Side-chain replacements in a nanobody designed against an alpha-macroglobulin-like TED domain

The target is a tetrapod protein containing an alpha-macroglobulin-like TED domain. Its site combines helical surfaces with neighbouring loops and presents aromatic, polar and charged side chains.

Target sequence: MMGAALQNIDRLLAMPHGCGEQNMVRFAPNIYIQQYLEKSGQLTPEIRDKAQGFLKSGYQRELKYKHDDGSYSAFGKSDATGNTWLTAFVVKCFGQARPYIFIDQQHIEDALKWLQQHQMESGCFQSVGKLLNNALQV

Starting nanobody (VHH, 118 residues): QVQLVESGGGLVQPGGSLRLSCVDSRSISGGIIANWYRQAPGKERELVAALSPDGEAEYADSVKGRFTISRDNAKNTVYLQMRDLKPEDTAVYYCNLLDVERFEESPWGQGTQVTVSS

Computed backbone of the complex, before any changes:
């Protein structure tokens, strides 16, 4: 029963790759699966090491998509401007990853400054702003 | 399983236009990142366009100003409008969908061939 479900959870861990958005979509499960297994007392050293290795790789890879102004986008600096949705998602994921891997806080601060200056149009700002506040809480 | 069907490719002269379509059997909602990739003979697959869930679009330098990515959620369809086509745009084009709520990436489809010949 629980054993089969837990065995399938391990398969959700994956090495982040791809463009800025693809990388972050694959990054996030490595956080959430650890959180789940910690709360249930089922996090093994093997799963922890695998997930944290993937988080380290994803973190370093995502920095390749960072603009000088602190934002992120699918192609990085070759894009004219940062992507609001992705930049907010990066802040959320990096904030949530801090208990598991080293994250240079300057990246989060740079992205938050950019987001404040580039408030989202109609509707999307409220959901992004809520995610950012949750990601920064301890 | 998810089925992606790319279509709309063909043979076109330089300067011509094509509109590619990608149909997904799943509902396309605000939680999907849509991408178009292409692969020319002897080259690696490369990203050409990305569309965020909030509608922000980004393009490779080689296609900026000529390609437009869009979606129609009512039809579960993602489009790539290609204008001013060049011989170097010749490739098989693939779409790729990322579900940010389920953390799932669509399998690669067969793609659709675009050939630009003078």
């Amino acid at each position: 029963m629980m054993g089969a479900a837990l065995q399938n959870i391990d398969r959700l861990l994956a090495m982040p790759h791809g463009c800025g958005e693809q990388n972050m979509v694959r990054f996030a499960p490595n956080i959430y699966i650890q959180q789940y297994l910690e709360k249930s007392g089922q996090l093994t050293p093997e799963i922890r090491d695998k997930a944290q290795g993937f988080l380290k790789s994803g973190y370093q890879r995502e920095l390749k998509y960072k603009h000088d102004d602190g934002s992120y986008s699918a192609f990085g600096k070759s894009d004219a401007t940062g992507n609001t949705w992705l930049t907010a998602f990066v802040v959320k994921c990096f904030g949530q990853a801090r208990p598991y891997i080293f994250i240079d806080q300057q990246h989060i601060e740079d992205a938050l400054k950019w987001l404040q200056q580039h408030q989202m149009e109609s509707g999307c700002f409220q959901s992004v702003g809520k995610l950012l506040n949750n990601a920064l809480q301890v | 399983q998810v089925q992606l069907v790319e279509s709309g490719g063909g043979l076109v002269q330089p300067g011509g236009s094509l509109r590619l379509s990608c149909v997904d059997s799943r509902s396309i909602s605000g939680g999907i990142i849509a991408n178009w990739y292409r692969q020319a003979p002897g080259k690696e697959r490369e990203l050409v366009a990305a569309l965020s869930p909030d509608g922000e679009a980004e393009y490779a330098d080689s296609v900026k100003g000529r390609f437009t990515i869009s979606r129609d959620n009512a039809k579960n369809t993602v489009y790539l409008q290609m204008r001013d086509l060049k011989p170097e745009d010749t490739a098989v084009y693939y779409c790729n969908l990322l579900d940010v709520e389920r953390f799932e990436e669509s399998p690669w489809g067969q793609g659709t061939q675009v050939t630009v010949s003078s």

All structures and binding outcomes here are computed, and none has been tested experimentally. Numbering is sequential along each chain, not by an antibody scheme. Replaced residues belong to the nanobody, and the residues they touch belong to the target. Each candidate is built on and compared with the reference, the best design so far, which is initially the starting nanobody.

Leu98→Val + Val100→Ile alters CDR3, where Leu98 rests on Gln22 and Val100 on Trp85. Predicted binding deteriorates sharply versus the reference. No reliable pose emerges, so the contacts cannot say whether the shorter residue 98 or the bulkier residue 100 is responsible.

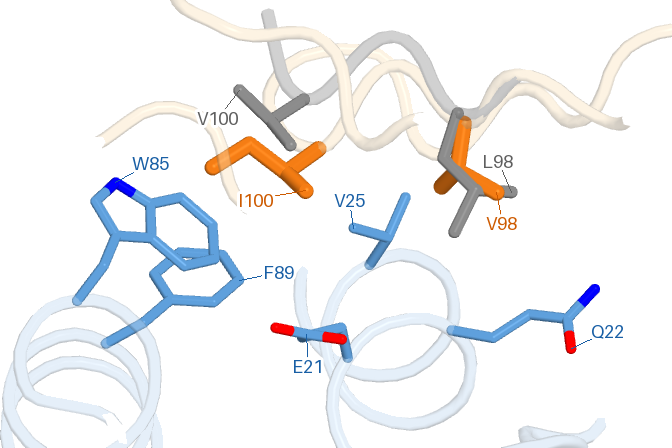
Val100→Ile + Leu98→Val overlaid on the earlier pose near target Gln22 and Trp85, with old side chains gray, new ones orange and target residues blue. These views use one predicted model apiece and draw its polar contacts as dashes; the text follows the consensus of the predictions, so the two can differ.

Tyr59→Gln + Val100→Ala changes a CDR2 residue grazing Phe75 and Asp79, and the valine on Trp85. The target is predicted to associate more readily with this candidate, which becomes the reference. Gln59 remains peripheral, while Ala100 meets both Trp85 and Phe89. A methyl group may fit these rings better, although neither replacement is tested alone.

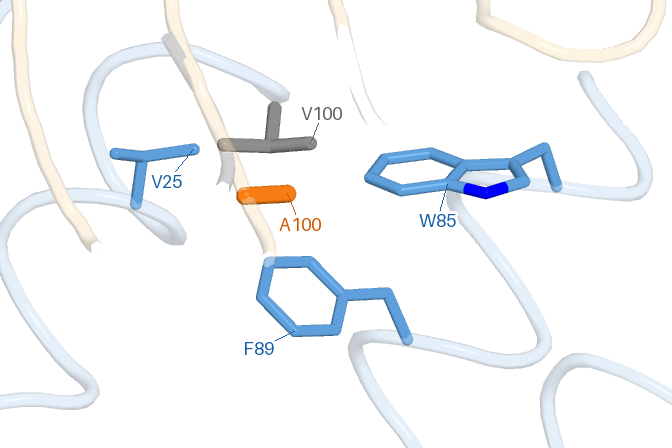
Val100→Ala beside target Val25, Trp85 and Phe89.

Glu56→Met + Leu98→Pro + Phe103→Arg affects three contact residues. Glu56 in CDR2 hydrogen-bonds to Thr84 and the Trp85 backbone, Leu98 touches Glu21, Gln22 and Val25, and Phe103 in CDR3 covers Ala28, Pro29 and Tyr32. Predicted affinity falls steeply, and the pose is uncertain. Lost hydrogen bonds, a constrained backbone and a charge on a nonpolar patch could each contribute.

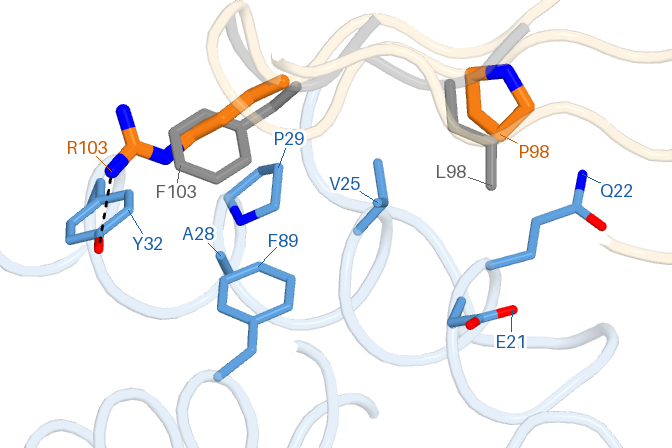
Phe103→Arg + Leu98→Pro near target Gln22, Val25, Pro29 and Tyr32.

Pro53→Leu + Ala100→Gly + Phe103→Leu replaces the CDR2 proline on Trp85, the alanine on Trp85 and Phe89, and the ring on Ala28, Pro29 and Tyr32. This candidate is expected to bind much less strongly than the reference. It has no dependable pose; plausibly, both loops loosen while CDR3 loses packing surface.

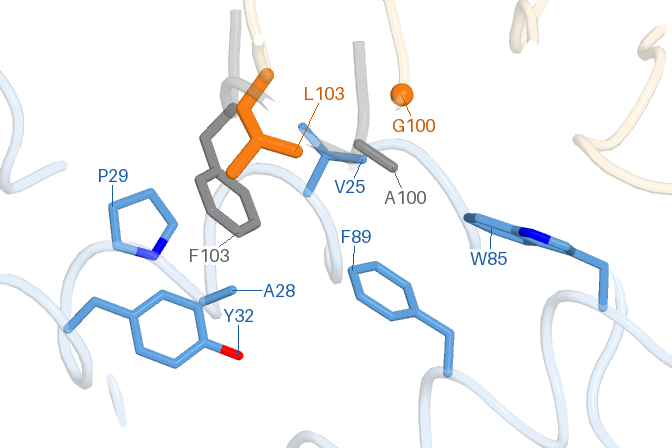
Phe103→Leu + Ala100→Gly overlaid on the earlier pose near target Pro29, Tyr32, Trp85 and Phe89.

Ile33→Thr + Glu58→Leu + Phe103→Ile alters the same ring, a CDR1 residue against Glu21 and Trp85, and a CDR2 glutamate that lies along Ala74 and Phe75 and hydrogen-bonds to Asn83. Modelled binding deteriorates greatly. The complex cannot be placed with confidence, but leucine cannot keep the Asn83 bond, and the other replacements may weaken nonpolar packing.

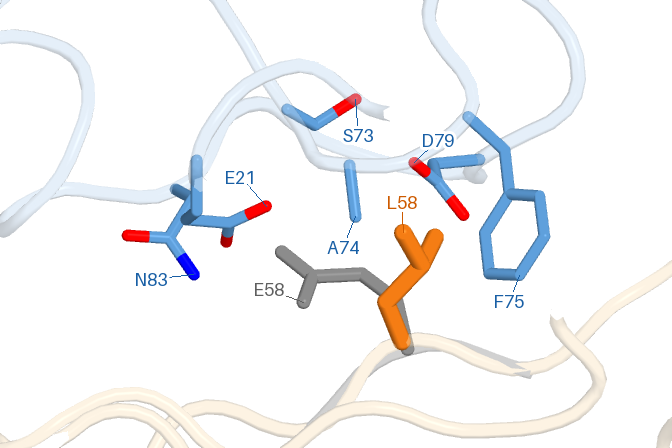
Glu58→Leu overlaid on the earlier pose near target Phe75, Asp79 and Asn83.

Pro53→Thr + Asp54→Asn changes the proline on Trp85 and its neighbour, which brushes Thr84, Trp85 and Ser127. Association is predicted to be far less favorable than for the reference. Thr53 only skims Trp85, and nanobody Ser52 loses its packing there while gaining a hydrogen bond to Glu21. Proline may hold this turn against the indole ring.

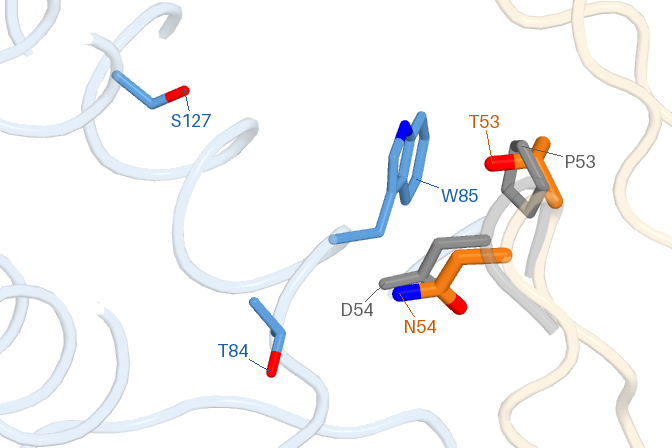
Asp54→Asn + Pro53→Thr beside target Thr84, Trp85 and Ser127.

Ile33→Val trims one carbon from the residue against Glu21 and Trp85. Predicted affinity rises, and this candidate becomes the reference. Val33 keeps both contacts, and nanobody Asn35 and Asn96 now engage Gln22, by packing and a hydrogen bond respectively. The bonds from Ser52 to Asn83 and from Glu105 to Gln22 disappear. The smaller side chain probably lets the nanobody settle more snugly around Gln22.

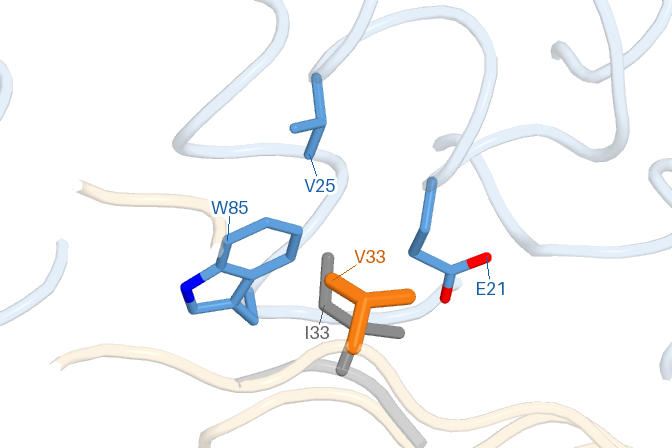
Ile33→Val beside target Glu21, Val25 and Trp85.

Pro53→Met + Asp99→Glu + Phe103→Trp replaces the proline on Trp85, a CDR3 residue grazing Val25, and the ring now spanning Val25, Ala28, Pro29 and Tyr32. The models suggest much weaker binding than the reference. No credible pose results. All three side chains grow, so crowding is possible, as is a less rigid CDR2.

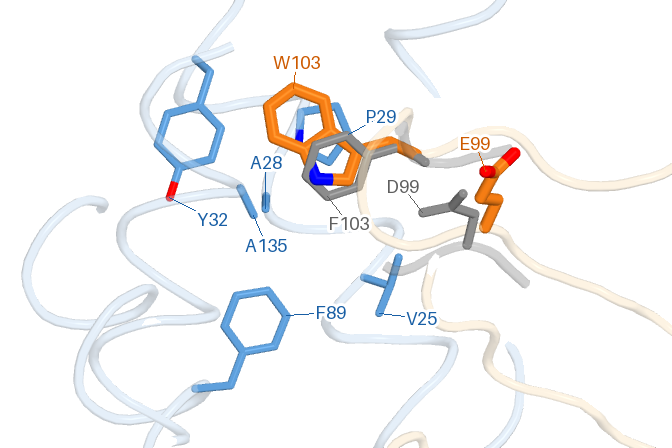
Phe103→Trp + Asp99→Glu near target Val25, Pro29, Tyr32 and Phe89.

Asp54→Thr + Gln59→Tyr + Leu98→Phe alters residues that lie on Trp85, brush Phe75 and Asp79, and pack against Gln22 and Val25, respectively. Computed binding deteriorates substantially. Thr54 shifts to Cys124, Tyr59 stays peripheral, and Phe98 leaves Gln22 for Trp85 and Phe89 while keeping Val25. Nanobody Asn35 and Asn96 also lose Gln22, suggesting that added aromatic packing does not compensate for disturbing this polar group.

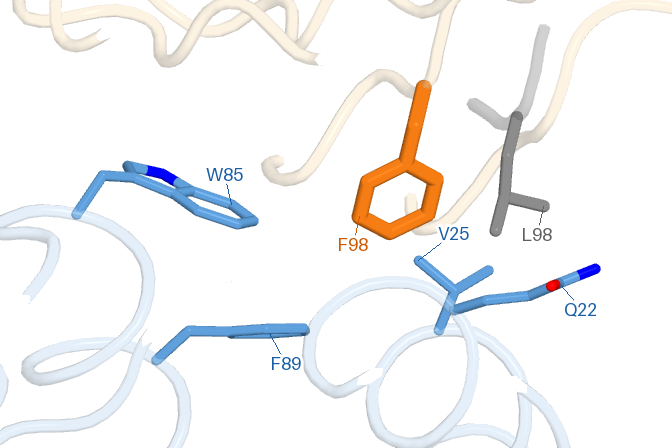
Leu98→Phe among target Gln22, Val25, Trp85 and Phe89.

Val33→Ile + Leu98→Lys changes the valine on Glu21 and Trp85 and the leucine on Gln22 and Val25. The target is predicted to associate far less readily with this candidate, and the pose is unresolved. Ile33 has supported binding in earlier models, so a partly buried charge at position 98 is the likelier main cause.

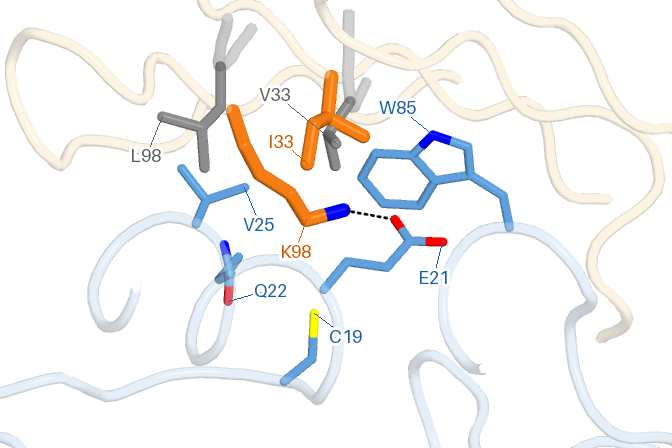
Leu98→Lys + Val33→Ile near target Glu21, Gln22, Val25 and Trp85.

Val33→Leu + Glu58→Lys + Leu98→Val alters those same two residues and the glutamate that bonds to Asn83 despite lying near the acidic Glu21 and Asp79. Predicted affinity falls markedly. Lys58 exchanges Asn83 for hydrogen bonds to Thr81, Leu33 loses Trp85, and Val98 loses Gln22. Any relief of charge repulsion appears to be outweighed by the lost contacts.

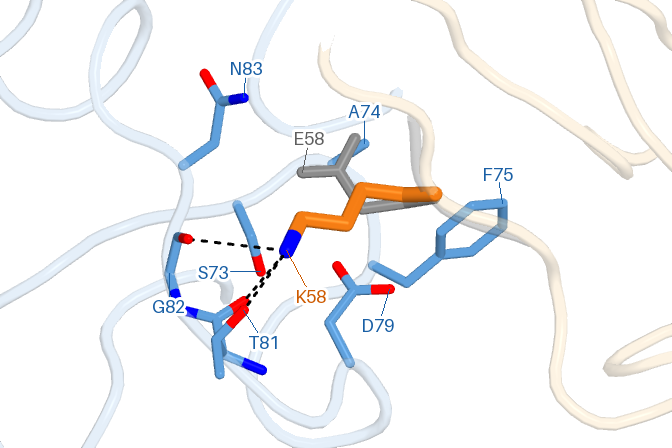
Glu58→Lys near target Phe75, Asp79, Thr81 and Asn83.

Ile28→Phe + Gly31→Ala + Glu104→Arg changes two CDR1 residues and one in CDR3, none in steady contact with the target. This candidate is expected to bind more strongly and becomes the reference. The new residues make no lasting contacts either, so the interface does not explain the gain. Loop conformation or overall charge may play a part.

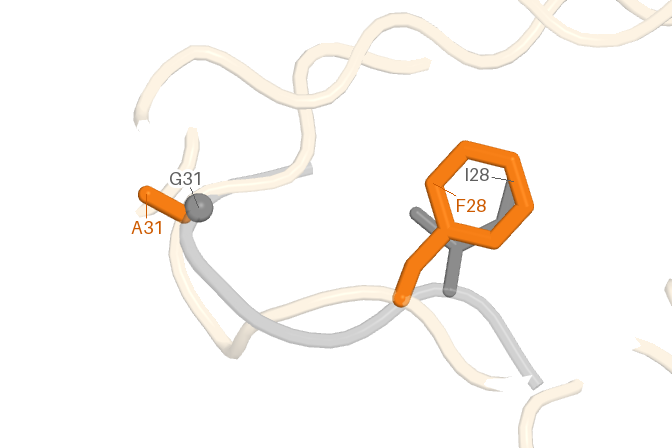
Ile28→Phe + Gly31→Ala, with no target residue close enough to be drawn.

Pro53→Phe + Phe103→Gly replaces the proline on Trp85 and the ring across Val25, Ala28, Pro29 and Tyr32. Predicted binding deteriorates severely, with no trustworthy pose. Glycine presumably leaves the helical patch uncovered, and phenylalanine may not fit the CDR2 turn.

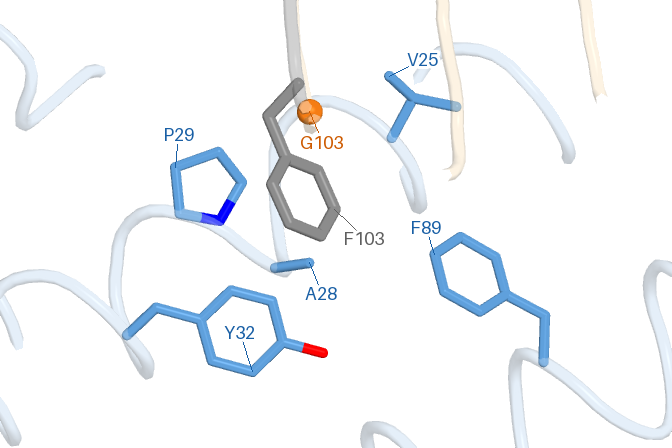
Phe103→Gly beside target Val25, Ala28, Pro29 and Tyr32.

Ala57→Thr changes a CDR2 residue with no persistent target contact. The candidate is predicted to associate about as readily as the reference, which is retained. Thr57 also stays clear of the target, which probably explains the tolerance, although nanobody Ser52 gains a bond to Glu21 and Glu58 a contact with Ser73.

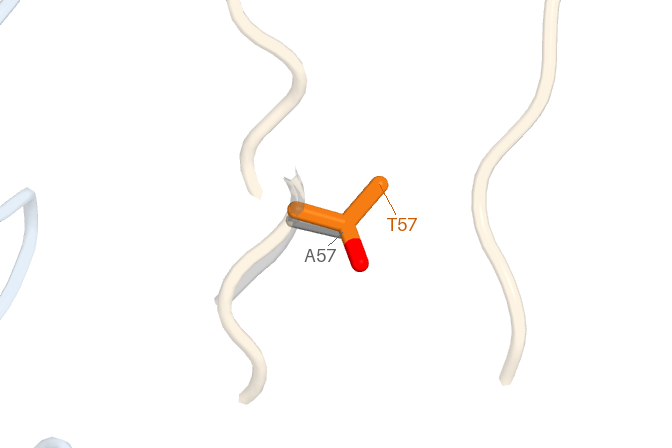
Ala57→Thr, with no target residue near enough to be shown.

Glu58→Leu + Asn96→Tyr replaces the hydrogen-bond partners of Asn83 and Gln22, the latter in CDR3. Modelled affinity falls far below that of the reference. Leu58 keeps its packing on Ala74, Phe75 and Asp79 but loses the bond. Tyr96 merely grazes Gln22 and Arg26, and nanobody Asn35 loses its packing on Gln22. These polar contacts seem hard to replace with hydrophobic bulk.

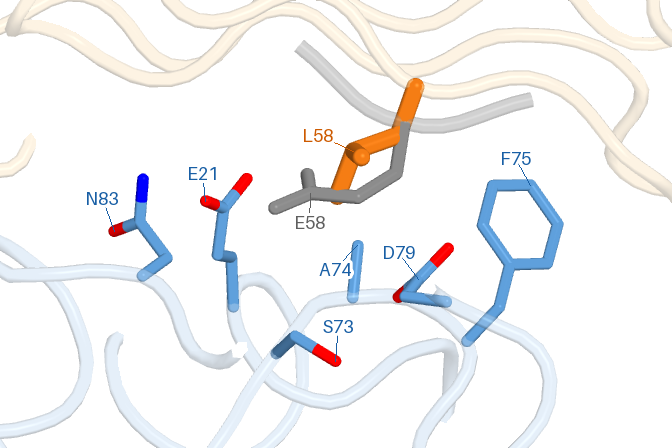
Glu58→Leu near target Ala74, Phe75, Asp79 and Asn83.

Asn96→Arg + Leu98→Val + Asp99→Gly alters the CDR3 stretch that bonds to Gln22, packs on Gln22 and Val25, and brushes Val25. The candidate is expected to bind much less strongly than the reference. No pose is well defined, though arginine could crowd Gln22 or repel target Arg26, and glycine could loosen the loop.

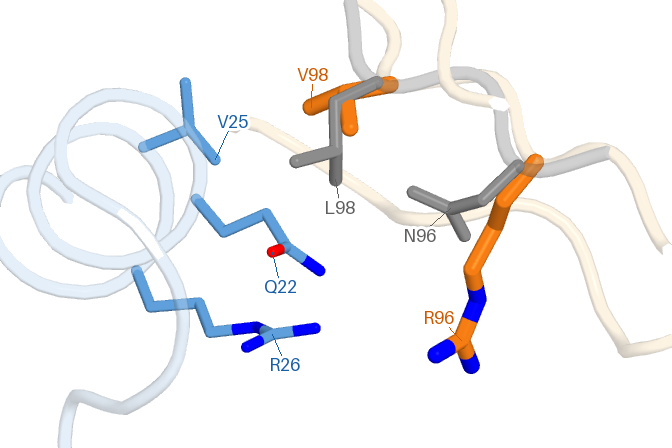
Leu98→Val + Asn96→Arg near target Gln22, Val25 and Arg26.

The best design overall carries Ile28→Phe + Gly31→Ala + Ile33→Val + Tyr59→Gln + Val100→Ala + Glu104→Arg. Its interface is modelled with confidence, and its predicted binding is far better than that of the starting nanobody.

Final sequence: QVQLVESGGGLVQPGGSLRLSCVDSRSFSGAIVANWYRQAPGKERELVAALSPDGEAEQADSVKGRFTISRDNAKNTVYLQMRDLKPEDTAVYYCNLLDAERFRESPWGQGTQVTVSS

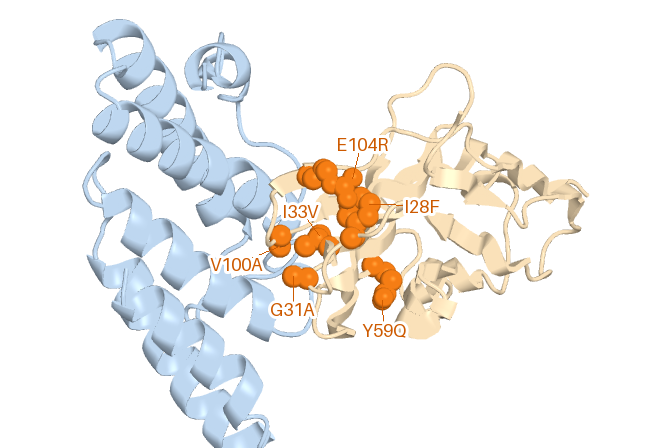
The whole final complex, with the target pale blue, the nanobody pale orange and side chains that differ from the start as orange spheres.

The predictions favor compact nonpolar side chains around target Trp85, namely nanobody Val33, Pro53 and Ala100. They favor leucine at position 98 against Gln22 and Val25, and phenylalanine at position 103 across Val25, Ala28, Pro29 and Tyr32. Target Gln22 takes hydrogen bonds from nanobody Asn35, Tyr37 and Asn96, while Glu105 forms a salt bridge with target Arg26. On the target's loop side, nanobody Glu56 bonds to Thr84 and the Trp85 backbone, Ser52 and Glu58 bond to Asn83, and framework Leu47 and Ala60 cover Phe75.

The models disfavor candidates that put bulk at position 96, put charge at 98 or 103, or give up Pro53, Glu58, Leu98 or Phe103. Those replacements always come in combination, so their individual costs remain uncertain. Peripheral positions such as 28, 31, 57, 59 and 104 appear to offer the most freedom.